Q: The target's only tryptophan sits in a helix at the site, near an exposed strand and its loops. The protein is a polysaccharide biosynthesis domain-containing protein from Teladorsagia circumcincta, and the binder is a helical 69-residue minibinder.

Target: MNLLMCCDTRVLRLNKLQDVIHASFRNTFPDLDVHKVTEVELKHGGMKEKWHDFCESFKEVVEDYSLGTLMRIEACKGYSEENTVVVPKIIYLAVEIARNVEGINEKLKAEYSEDHRKNGAQL

Starting binder: NPAGLSAERRERLKELAAYVKPPFKEIRRSDEGKSPEGLHRKFQDLMREVARENGFSPKDIMEVLFFDN

The predicted pose of the binder on its target:
């Protein structure tokens, strides 16, 4: 099955930059948990410097790359004062893109595995 | 002489940080602030306006507020 059949191809074409951002993000932060992004993930243990370098790599690529933007701390909660933090726009984009792409991929993997289990994929 | 401007600009940016949090509640009360998309647009517009009115770039603001530079 082609993953393009599970996604709106207009969105994929219009968001070509999103693919670049996502690839760069996971190359820089391969193991960062995007479901909950706190001050630890943003600023502790050398992360602030890694994020700064990441942001600067998009200086001439993303319009308003460093504009202050609200980002949700926990992906499963809404935009409350308690669940938001102000970050550069490019950080917001990187985290939200990863949340969307990897969440869609996780659903597709679960559906594929469930179909194999039900259909007797006992090879 | 631009040498003194860096210290003065940093202090002004710290003062701007104190001013950004209260408007968040006002943005949520507006019609546009009731949806995530509208909240984002209004907050980003606030950040652009604050930068412009005070002679800073959006990058200057994040260097101080987020990166502590």
């Amino acid at each position: 099955m082609n993953l393009l059949m599970c996604c709106d191809t207009r969105v994929l074409r219009l968001n070509k930059l999103q693919d670049v951002i996502h690839a760069s993000f996971r190359n820089t932060f391969p193991d960062l948990d995007v479901h909950k992004v706190t001050e630890v993930e943003l600023k502790h243990g050398g992360m602030k410097e890694k994020w700064h370098d990441f942001c600067e790599s998009f200086k001439e690529v993303v319009e308003d790359y460093s504009l202050g933007t609200l980002m949700r701390i926990e992906a499963c909660k809404g935009y409350s004062e308690e669940n938001t933090v102000v970050v550069p726009k490019i950080i917001y984009l990187a985290v939200e893109i990863a949340r969307n792409v990897e969440g869609i991929n996780e659903k597709l993997k679960a559906e594929y595995s469930e179909d194999h289990r039900k259909n007797g994929a006992q090879l | 002489n631009p040498a003194g401007l860096s210290a003065e600009r940093r202090e002004r940016l710290k003062e701007l940080a104190a001013y950004v949090k209260p408007p968040f509640k006002e943005i949520r009360r507006s019609d546009e602030g009731k949806s995530p998309e509208g909240l984002h647009r209004k907050f980003q517009d606030l950040m652009r306006e604050v930068a412009r009115e005070n002679g800073f770039s959006p990058k200057d603001i994040m260097e101080v507020l987020f990166f502590d530079n």

What kind of evidence is there?

A: All structures and binding outcomes are computational predictions, not measured in any experiment. Each step makes substitutions in the running best binder.

Q: In the binder's first helix, Arg28 hydrogen-bonds to the target's Tyr79 backbone, while near the binder's end Asp68 grazes target Lys48. What happens to binding with Arg28Leu and Asp68Glu?

A: It is predicted to improve, and both carry forward as the running best. Leu28 rests against target Ser80 and Glu81, while Glu68 still grazes Lys48. The new packing may explain the gain, though neither substitution is tested alone.

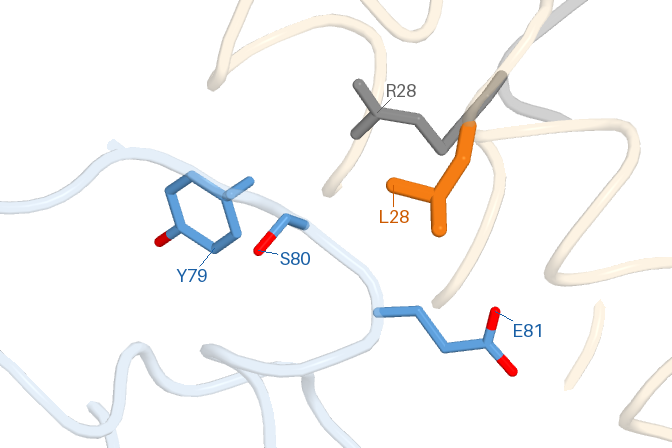
Arg28Leu beside target Tyr79, Ser80 and Glu81, with the old side chain gray, the new one orange and target residues blue. Only one of the repeated predictions is pictured each time, with dashes for its possible hydrogen bonds; the discussion ignores those that don't recur across predictions.

Q: Phe24, in the first helix, lies against target Leu70 and Glu81; Glu37, in the second, has no steady partner. Do Phe24His and Glu37Pro give better affinity?

A: No, predicted affinity is poorer. His24 keeps Leu70 and hydrogen-bonds to target Thr84 but leaves Glu81. A polar ring may suit Leu70 less, or proline may strain the helix.

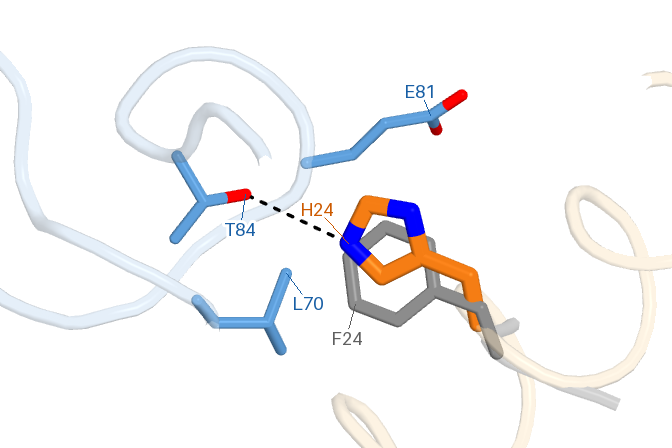
Phe24His with target Leu70, Glu81 and Thr84.

Q: Arg48, in the second helix, salt-bridges target Asp64 and touches Leu67. In the third, Leu65 grazes target Lys43, and Phe66 nestles among Leu42, Lys43, Val87, Pro88 and Ile91. Do Arg48Val, Leu65Gln and Phe66Met sacrifice binding strength?

A: Yes, the model expects a loss. Gln65 gains contacts with target Lys43 and Val86, but the salt bridge goes and Met66 holds only Leu42 and Pro88, perhaps underfilling that hydrophobic patch.

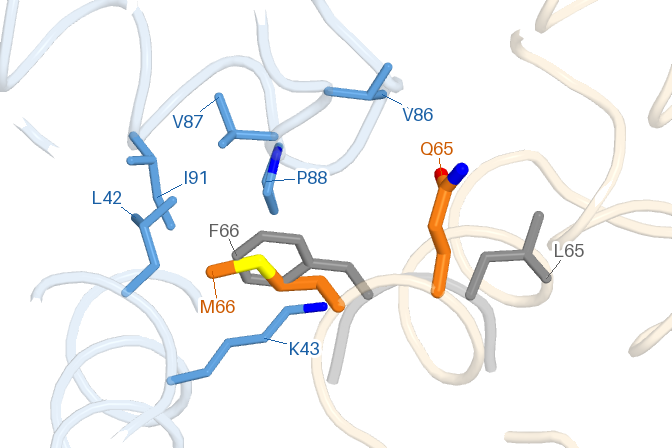
Phe66Met and Leu65Gln with target Leu42, Lys43, Val86 and Pro88.

Q: Pro36 touches target Tyr79. Phe67, in the third helix, sits against target Trp51, His52 and Pro88, with a backbone hydrogen bond to Lys48. Does the Pro36Val, Phe67Glu variant show enhanced affinity?

A: No, computed affinity is greatly diminished. Val36 keeps Tyr79, but Glu67 only brushes Lys48 and His52. A carboxylate is presumably a poor partner for the tryptophan.

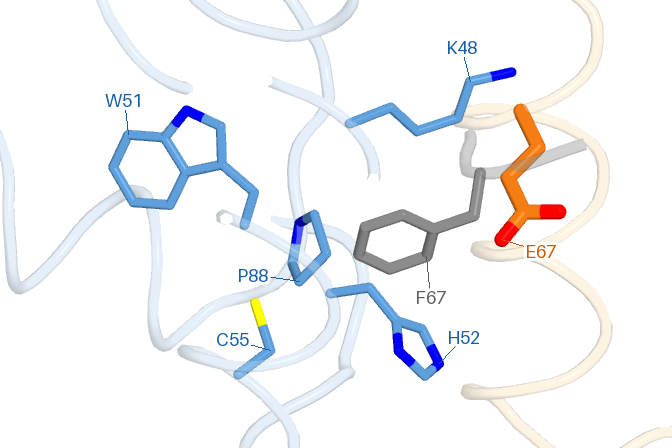
Phe67Glu with target Lys48, Trp51, His52 and Pro88.

Q: His40, in the second helix, hydrogen-bonds to target Tyr79 and the Leu70 backbone, and touches Tyr92. Arg48 pairs with target Asp64; Glu63 hydrogen-bonds to target His52, near Glu56. Are His40Trp, Arg48Glu and Glu63Gln bad news for binding?

A: Yes, very bad news in the prediction, which finds no reliable bound arrangement. Tryptophan may crowd the histidine's niche, and Glu48 could repel Asp64.

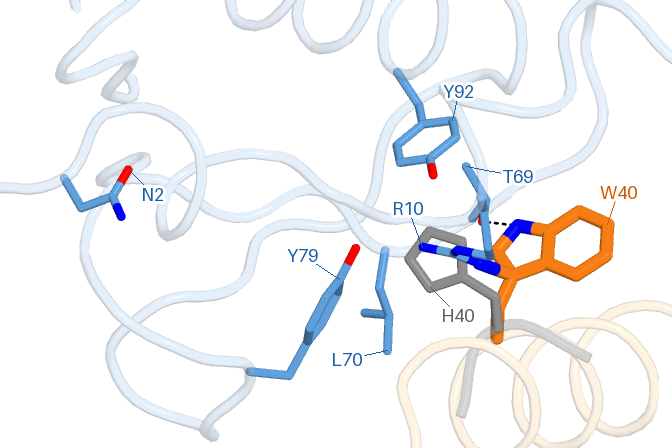
His40Trp with target Leu70, Tyr79 and Tyr92.

Q: Phe24 covers target Leu70, and Met62, in the third helix, reaches target Gly68, Val87 and Pro88. Characterise the outcome of Phe24Tyr and Met62Leu.

A: Modelled binding is severely impaired. Tyr24, like histidine, trades target Glu81 for a hydrogen bond to Thr84. Leu62 touches Ser66 and Pro88, losing Gly68 and Val87. Either shift could be responsible.

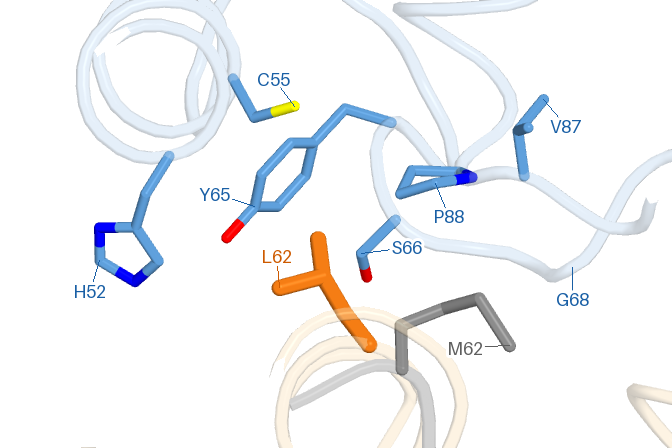
Met62Leu with target Ser66, Gly68, Val87 and Pro88.

Q: His40 bonds to target Leu70 and Tyr79, Gln44 bonds to Thr69 and touches Leu67, and Phe67 meets Trp51. What happens with His40Met, Gln44Ile and Phe67Ser?

A: Binding is predicted to deteriorate sharply, and the binder cannot be placed with confidence. Removing hydrogen-bonding side chains and an aromatic ring together plausibly undermines two separate patches.

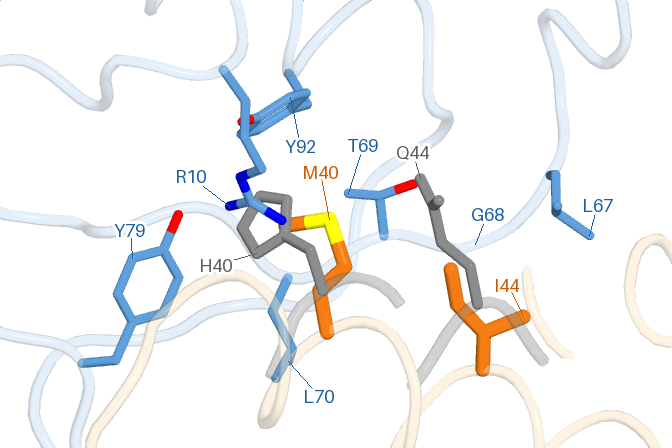
His40Met and Gln44Ile with target Leu67, Thr69, Leu70 and Tyr79.

Q: Leu28 lies on target Ser80 and Glu81, Gln44 bonds to Thr69, and Leu65 grazes Lys43. Do Leu28Ser, Gln44Leu and Leu65Val give better affinity?

A: No, expected affinity is much poorer. Ser28 has no steady partner, Leu44 touches target Leu67 and Thr69 without the hydrogen bond, and Val65 changes little. Lost packing at 28 may contribute.

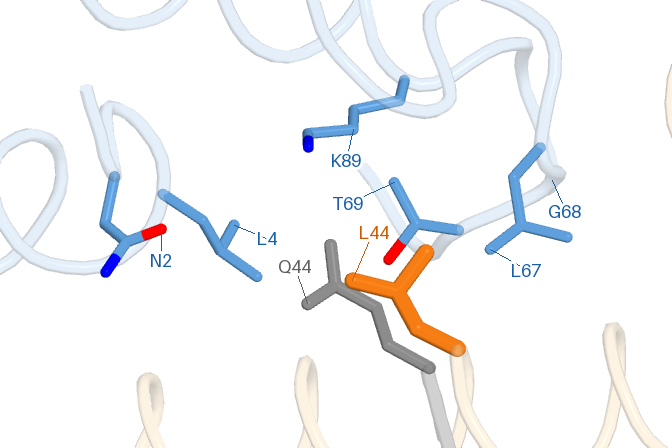
Gln44Leu with target Leu67 and Thr69.

Q: Arg48 pairs with target Asp64, Pro58 in the third helix touches Leu67, and Phe67 meets Trp51 and Pro88. Do Arg48Ala, Pro58Glu and Phe67Met sacrifice strength?

A: Yes, a great deal of predicted strength. Glu58 keeps target Leu67, but Ala48 loses its partners, and Met67 touches Lys48 and His52 while missing Trp51 and Pro88. A flexible chain apparently cannot replace the flat ring.

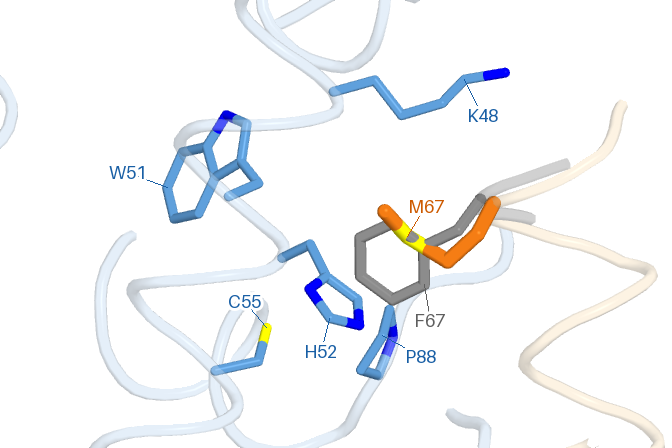
Phe67Met with target Lys48, Trp51, His52 and Pro88.

Q: Phe24 and Leu28 share target Glu81, and Phe67 adjoins Trp51. Does the Phe24Leu, Leu28Ala, Phe67Val variant show enhanced affinity?

A: No, it is greatly diminished in the model. Leu24 and Ala28 make no steady contact, and Val67 keeps only the backbone bond to target Lys48. All three seem too small for their places.

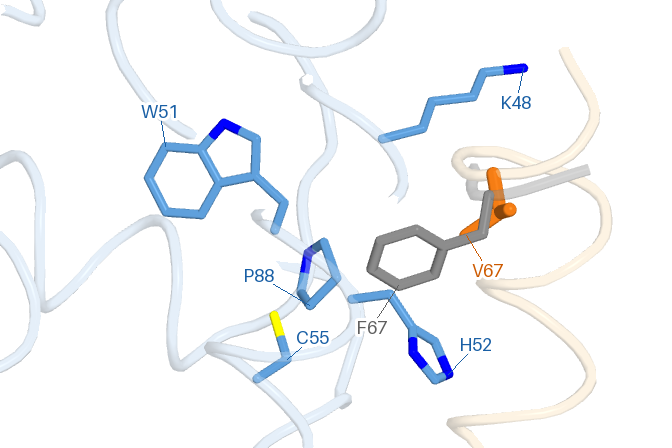
Phe67Val with target Lys48, Trp51 and Pro88.

Q: Glu37 has no steady partner, while Phe66 fills the patch around target Leu42 and Ile91. Are Glu37Trp and Phe66Ile bad news?

A: Yes, a large loss is predicted. Trp37 finds target Arg13, but Ile66 retains only Val87 and Pro88. Hydrophobicity without the ring's reach appears insufficient.

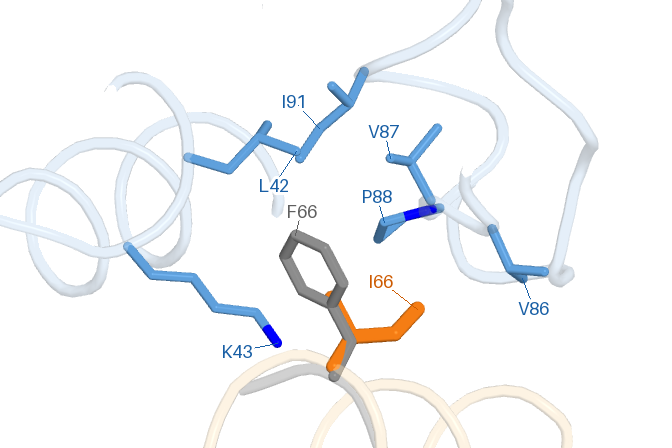
Phe66Ile with target Leu42, Val87, Pro88 and Ile91.

Q: In the second helix, Leu39 and His40 both contact target Leu70 and Tyr79, and Phe43 spans Gly68, Thr69, Leu70 and Val86. Characterise Leu39Val, His40Met and Phe43Leu.

A: Computed binding is severely impaired. Val39 and Leu43 touch only target Leu70, and Met40 only Tyr92. The helix likely loses its grip as hydrogen bonds and strand coverage go together.

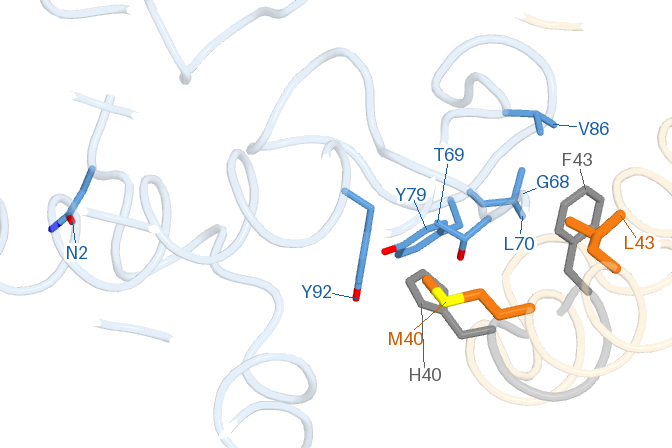
His40Met and Phe43Leu with target Gly68, Leu70, Tyr79 and Tyr92.

Q: Arg48 salt-bridges target Asp64, and Lys59, in the third helix, salt-bridges target Glu56. What happens with Arg48Phe and Lys59Arg?

A: Binding is expected to stay about level, so the running best stands. Phe48 rests on target Asp64 and Leu67. Arg59 keeps the Glu56 bridge, hydrogen-bonds to Tyr65 and touches Ser66. The Asp64 bridge and Gln44's bond to target Thr69 both vanish, so they seem dispensable or compensated here.

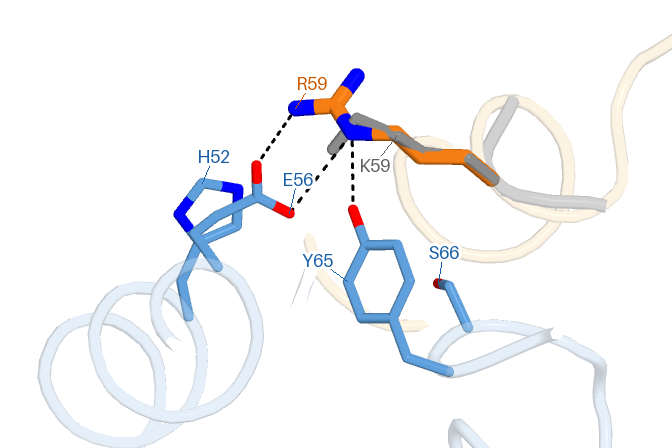
Lys59Arg with target Glu56, Tyr65 and Ser66.

Q: Pro36 and Leu39 touch target Tyr79, Leu39 also meets Leu70, and Lys59 pairs with Glu56. Do Pro36Gln, Leu39Thr and Lys59Met give better affinity?

A: No, modelled affinity is poorer. Gln36 and Thr39 keep Tyr79, but Thr39 misses Leu70. Met59 exchanges the salt bridge for contacts with target Tyr65 and Ser66. Either loss might matter.

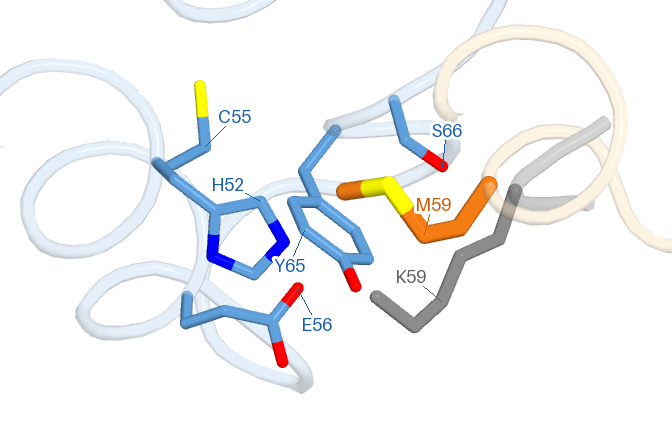
Lys59Met with target Glu56, Tyr65 and Ser66.

Q: Leu28 touches target Glu81, Phe43 covers the strand around Gly68, and Glu63 bonds to His52. Do Leu28Glu, Phe43Tyr and Glu63Leu sacrifice strength?

A: Yes, heavily, by prediction. Tyr43 keeps the same partners, while Glu28 and Leu63 have none. Glu28 may be repelled by Glu81, and the added hydroxyl could carry a burial cost.

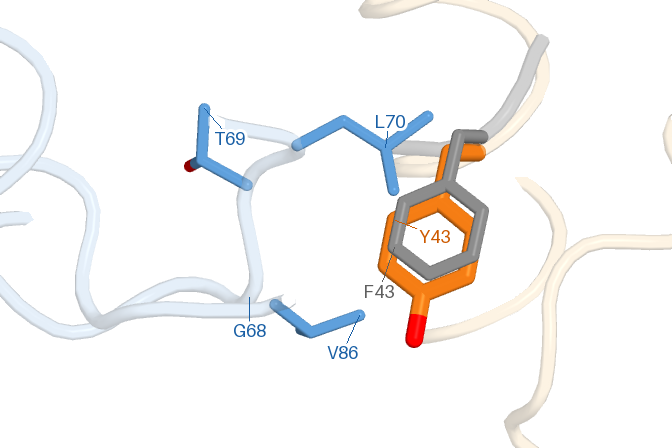
Phe43Tyr with target Gly68, Thr69, Leu70 and Val86.

Q: Asp60 has no steady partner, and Met62 reaches target Gly68, Val87 and Pro88. Does the Asp60His, Met62Ile variant show enhanced affinity?

A: No, expected affinity is diminished. His60 stays unengaged. Ile62, like leucine, trades Gly68 for target Ser66, suggesting that an unbranched chain fits better.

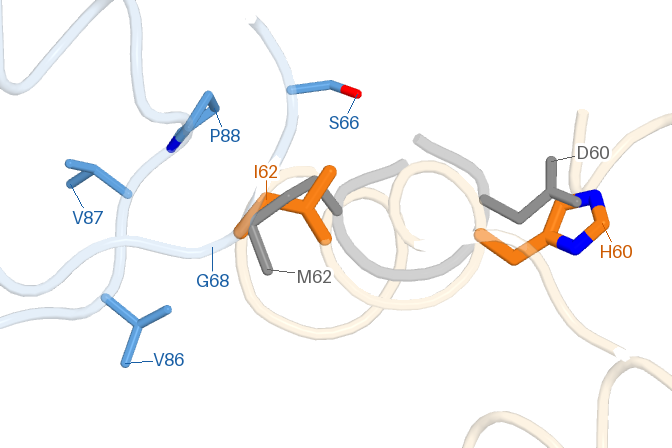
Met62Ile and Asp60His with target Ser66, Gly68, Val87 and Pro88.

Q: Phe43 spans the target strand, Glu63 bonds to target His52, and Phe66 fills the Leu42 patch. Are Phe43Met, Glu63Lys and Phe66Met bad news?

A: Yes, very bad for predicted binding. Met43 keeps only target Leu70, and Lys63 finds no partner. Met66 touches Leu42, Trp51, Pro88 and Ile91 but misses Lys43 and Val87. His40 also loses its bond to Leu70, hinting that the phenylalanines help seat the binder.

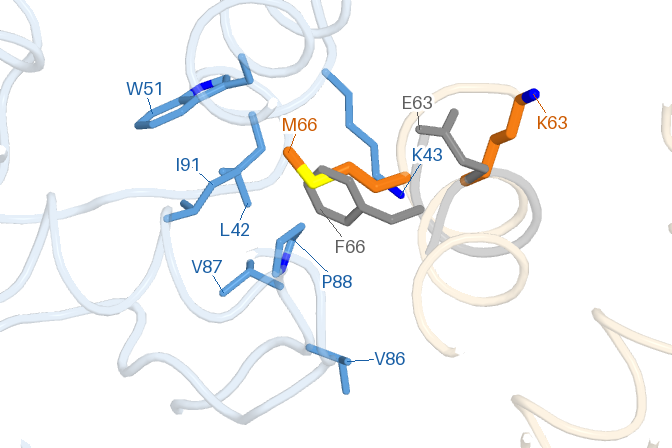
Phe66Met and Glu63Lys with target Leu42, Trp51, Pro88 and Ile91.

Q: Pro23 has no steady partner, Pro58 touches target Leu67, and Glu63 bonds to target His52 near Glu56. Characterise Pro23Gln, Pro58Asn and Glu63Asp.

A: Predicted binding improves, and all three carry forward. Gln23 stays unengaged, Asn58 adds target Ser66, and Lys59 gains a backbone hydrogen bond there. Asp63 only brushes His52 but no longer crowds Glu56. Closer loop contact and reduced repulsion are both plausible reasons.

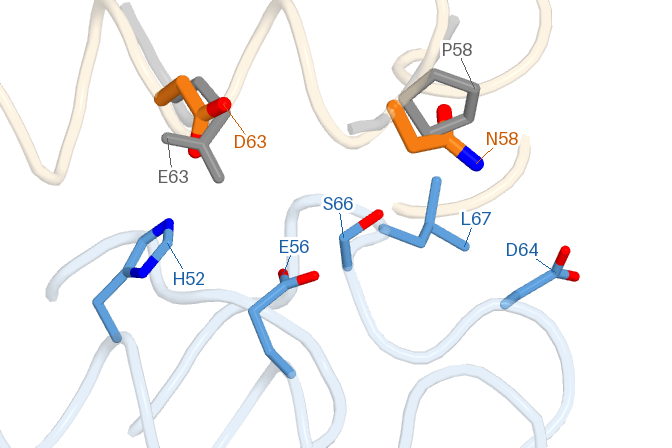
Pro58Asn and Glu63Asp with target His52, Glu56, Ser66 and Leu67.

Q: Which design is best overall?

A: This one, with Pro23Gln, Arg28Leu, Pro58Asn, Glu63Asp and Asp68Glu. It is predicted to bind far better than the start, with a confidently modelled interface.

Final binder: NPAGLSAERRERLKELAAYVKPQFKEILRSDEGKSPEGLHRKFQDLMREVARENGFSNKDIMDVLFFEN

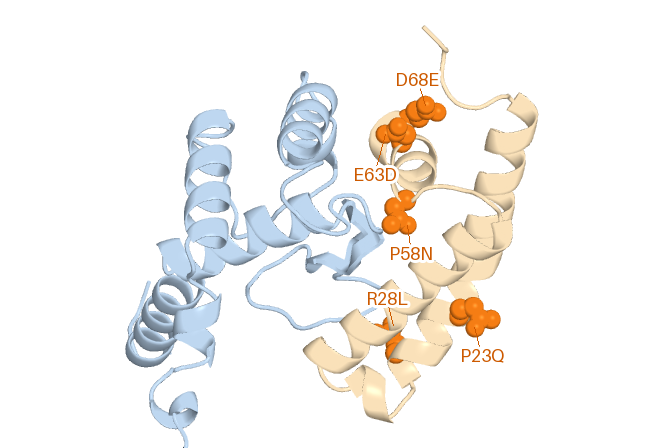
The final complex, with the target pale blue, the binder pale orange and side chains differing from the start as orange spheres.

Q: What does this target want from a binder?

A: The predictions favor phenylalanines at binder positions 24, 43, 66 and 67, covering target Leu70, the strand around Gly68, the Leu42 patch and Trp51 respectively. They favor histidine at 40 for hydrogen bonds to target Leu70 and Tyr79, leucine at 28 and 39, unbranched methionine at 62, and a positive charge at 59 facing target Glu56. Asparagine at 58 with aspartate at 63 suits the same region, and 48 appears to accept arginine or phenylalanine.

They disfavor shrinking those four rings or making them polar, branching at 62, and placing glutamate against the target's acidic residues. Since substitutions always come in groups, each single-position preference remains an inference.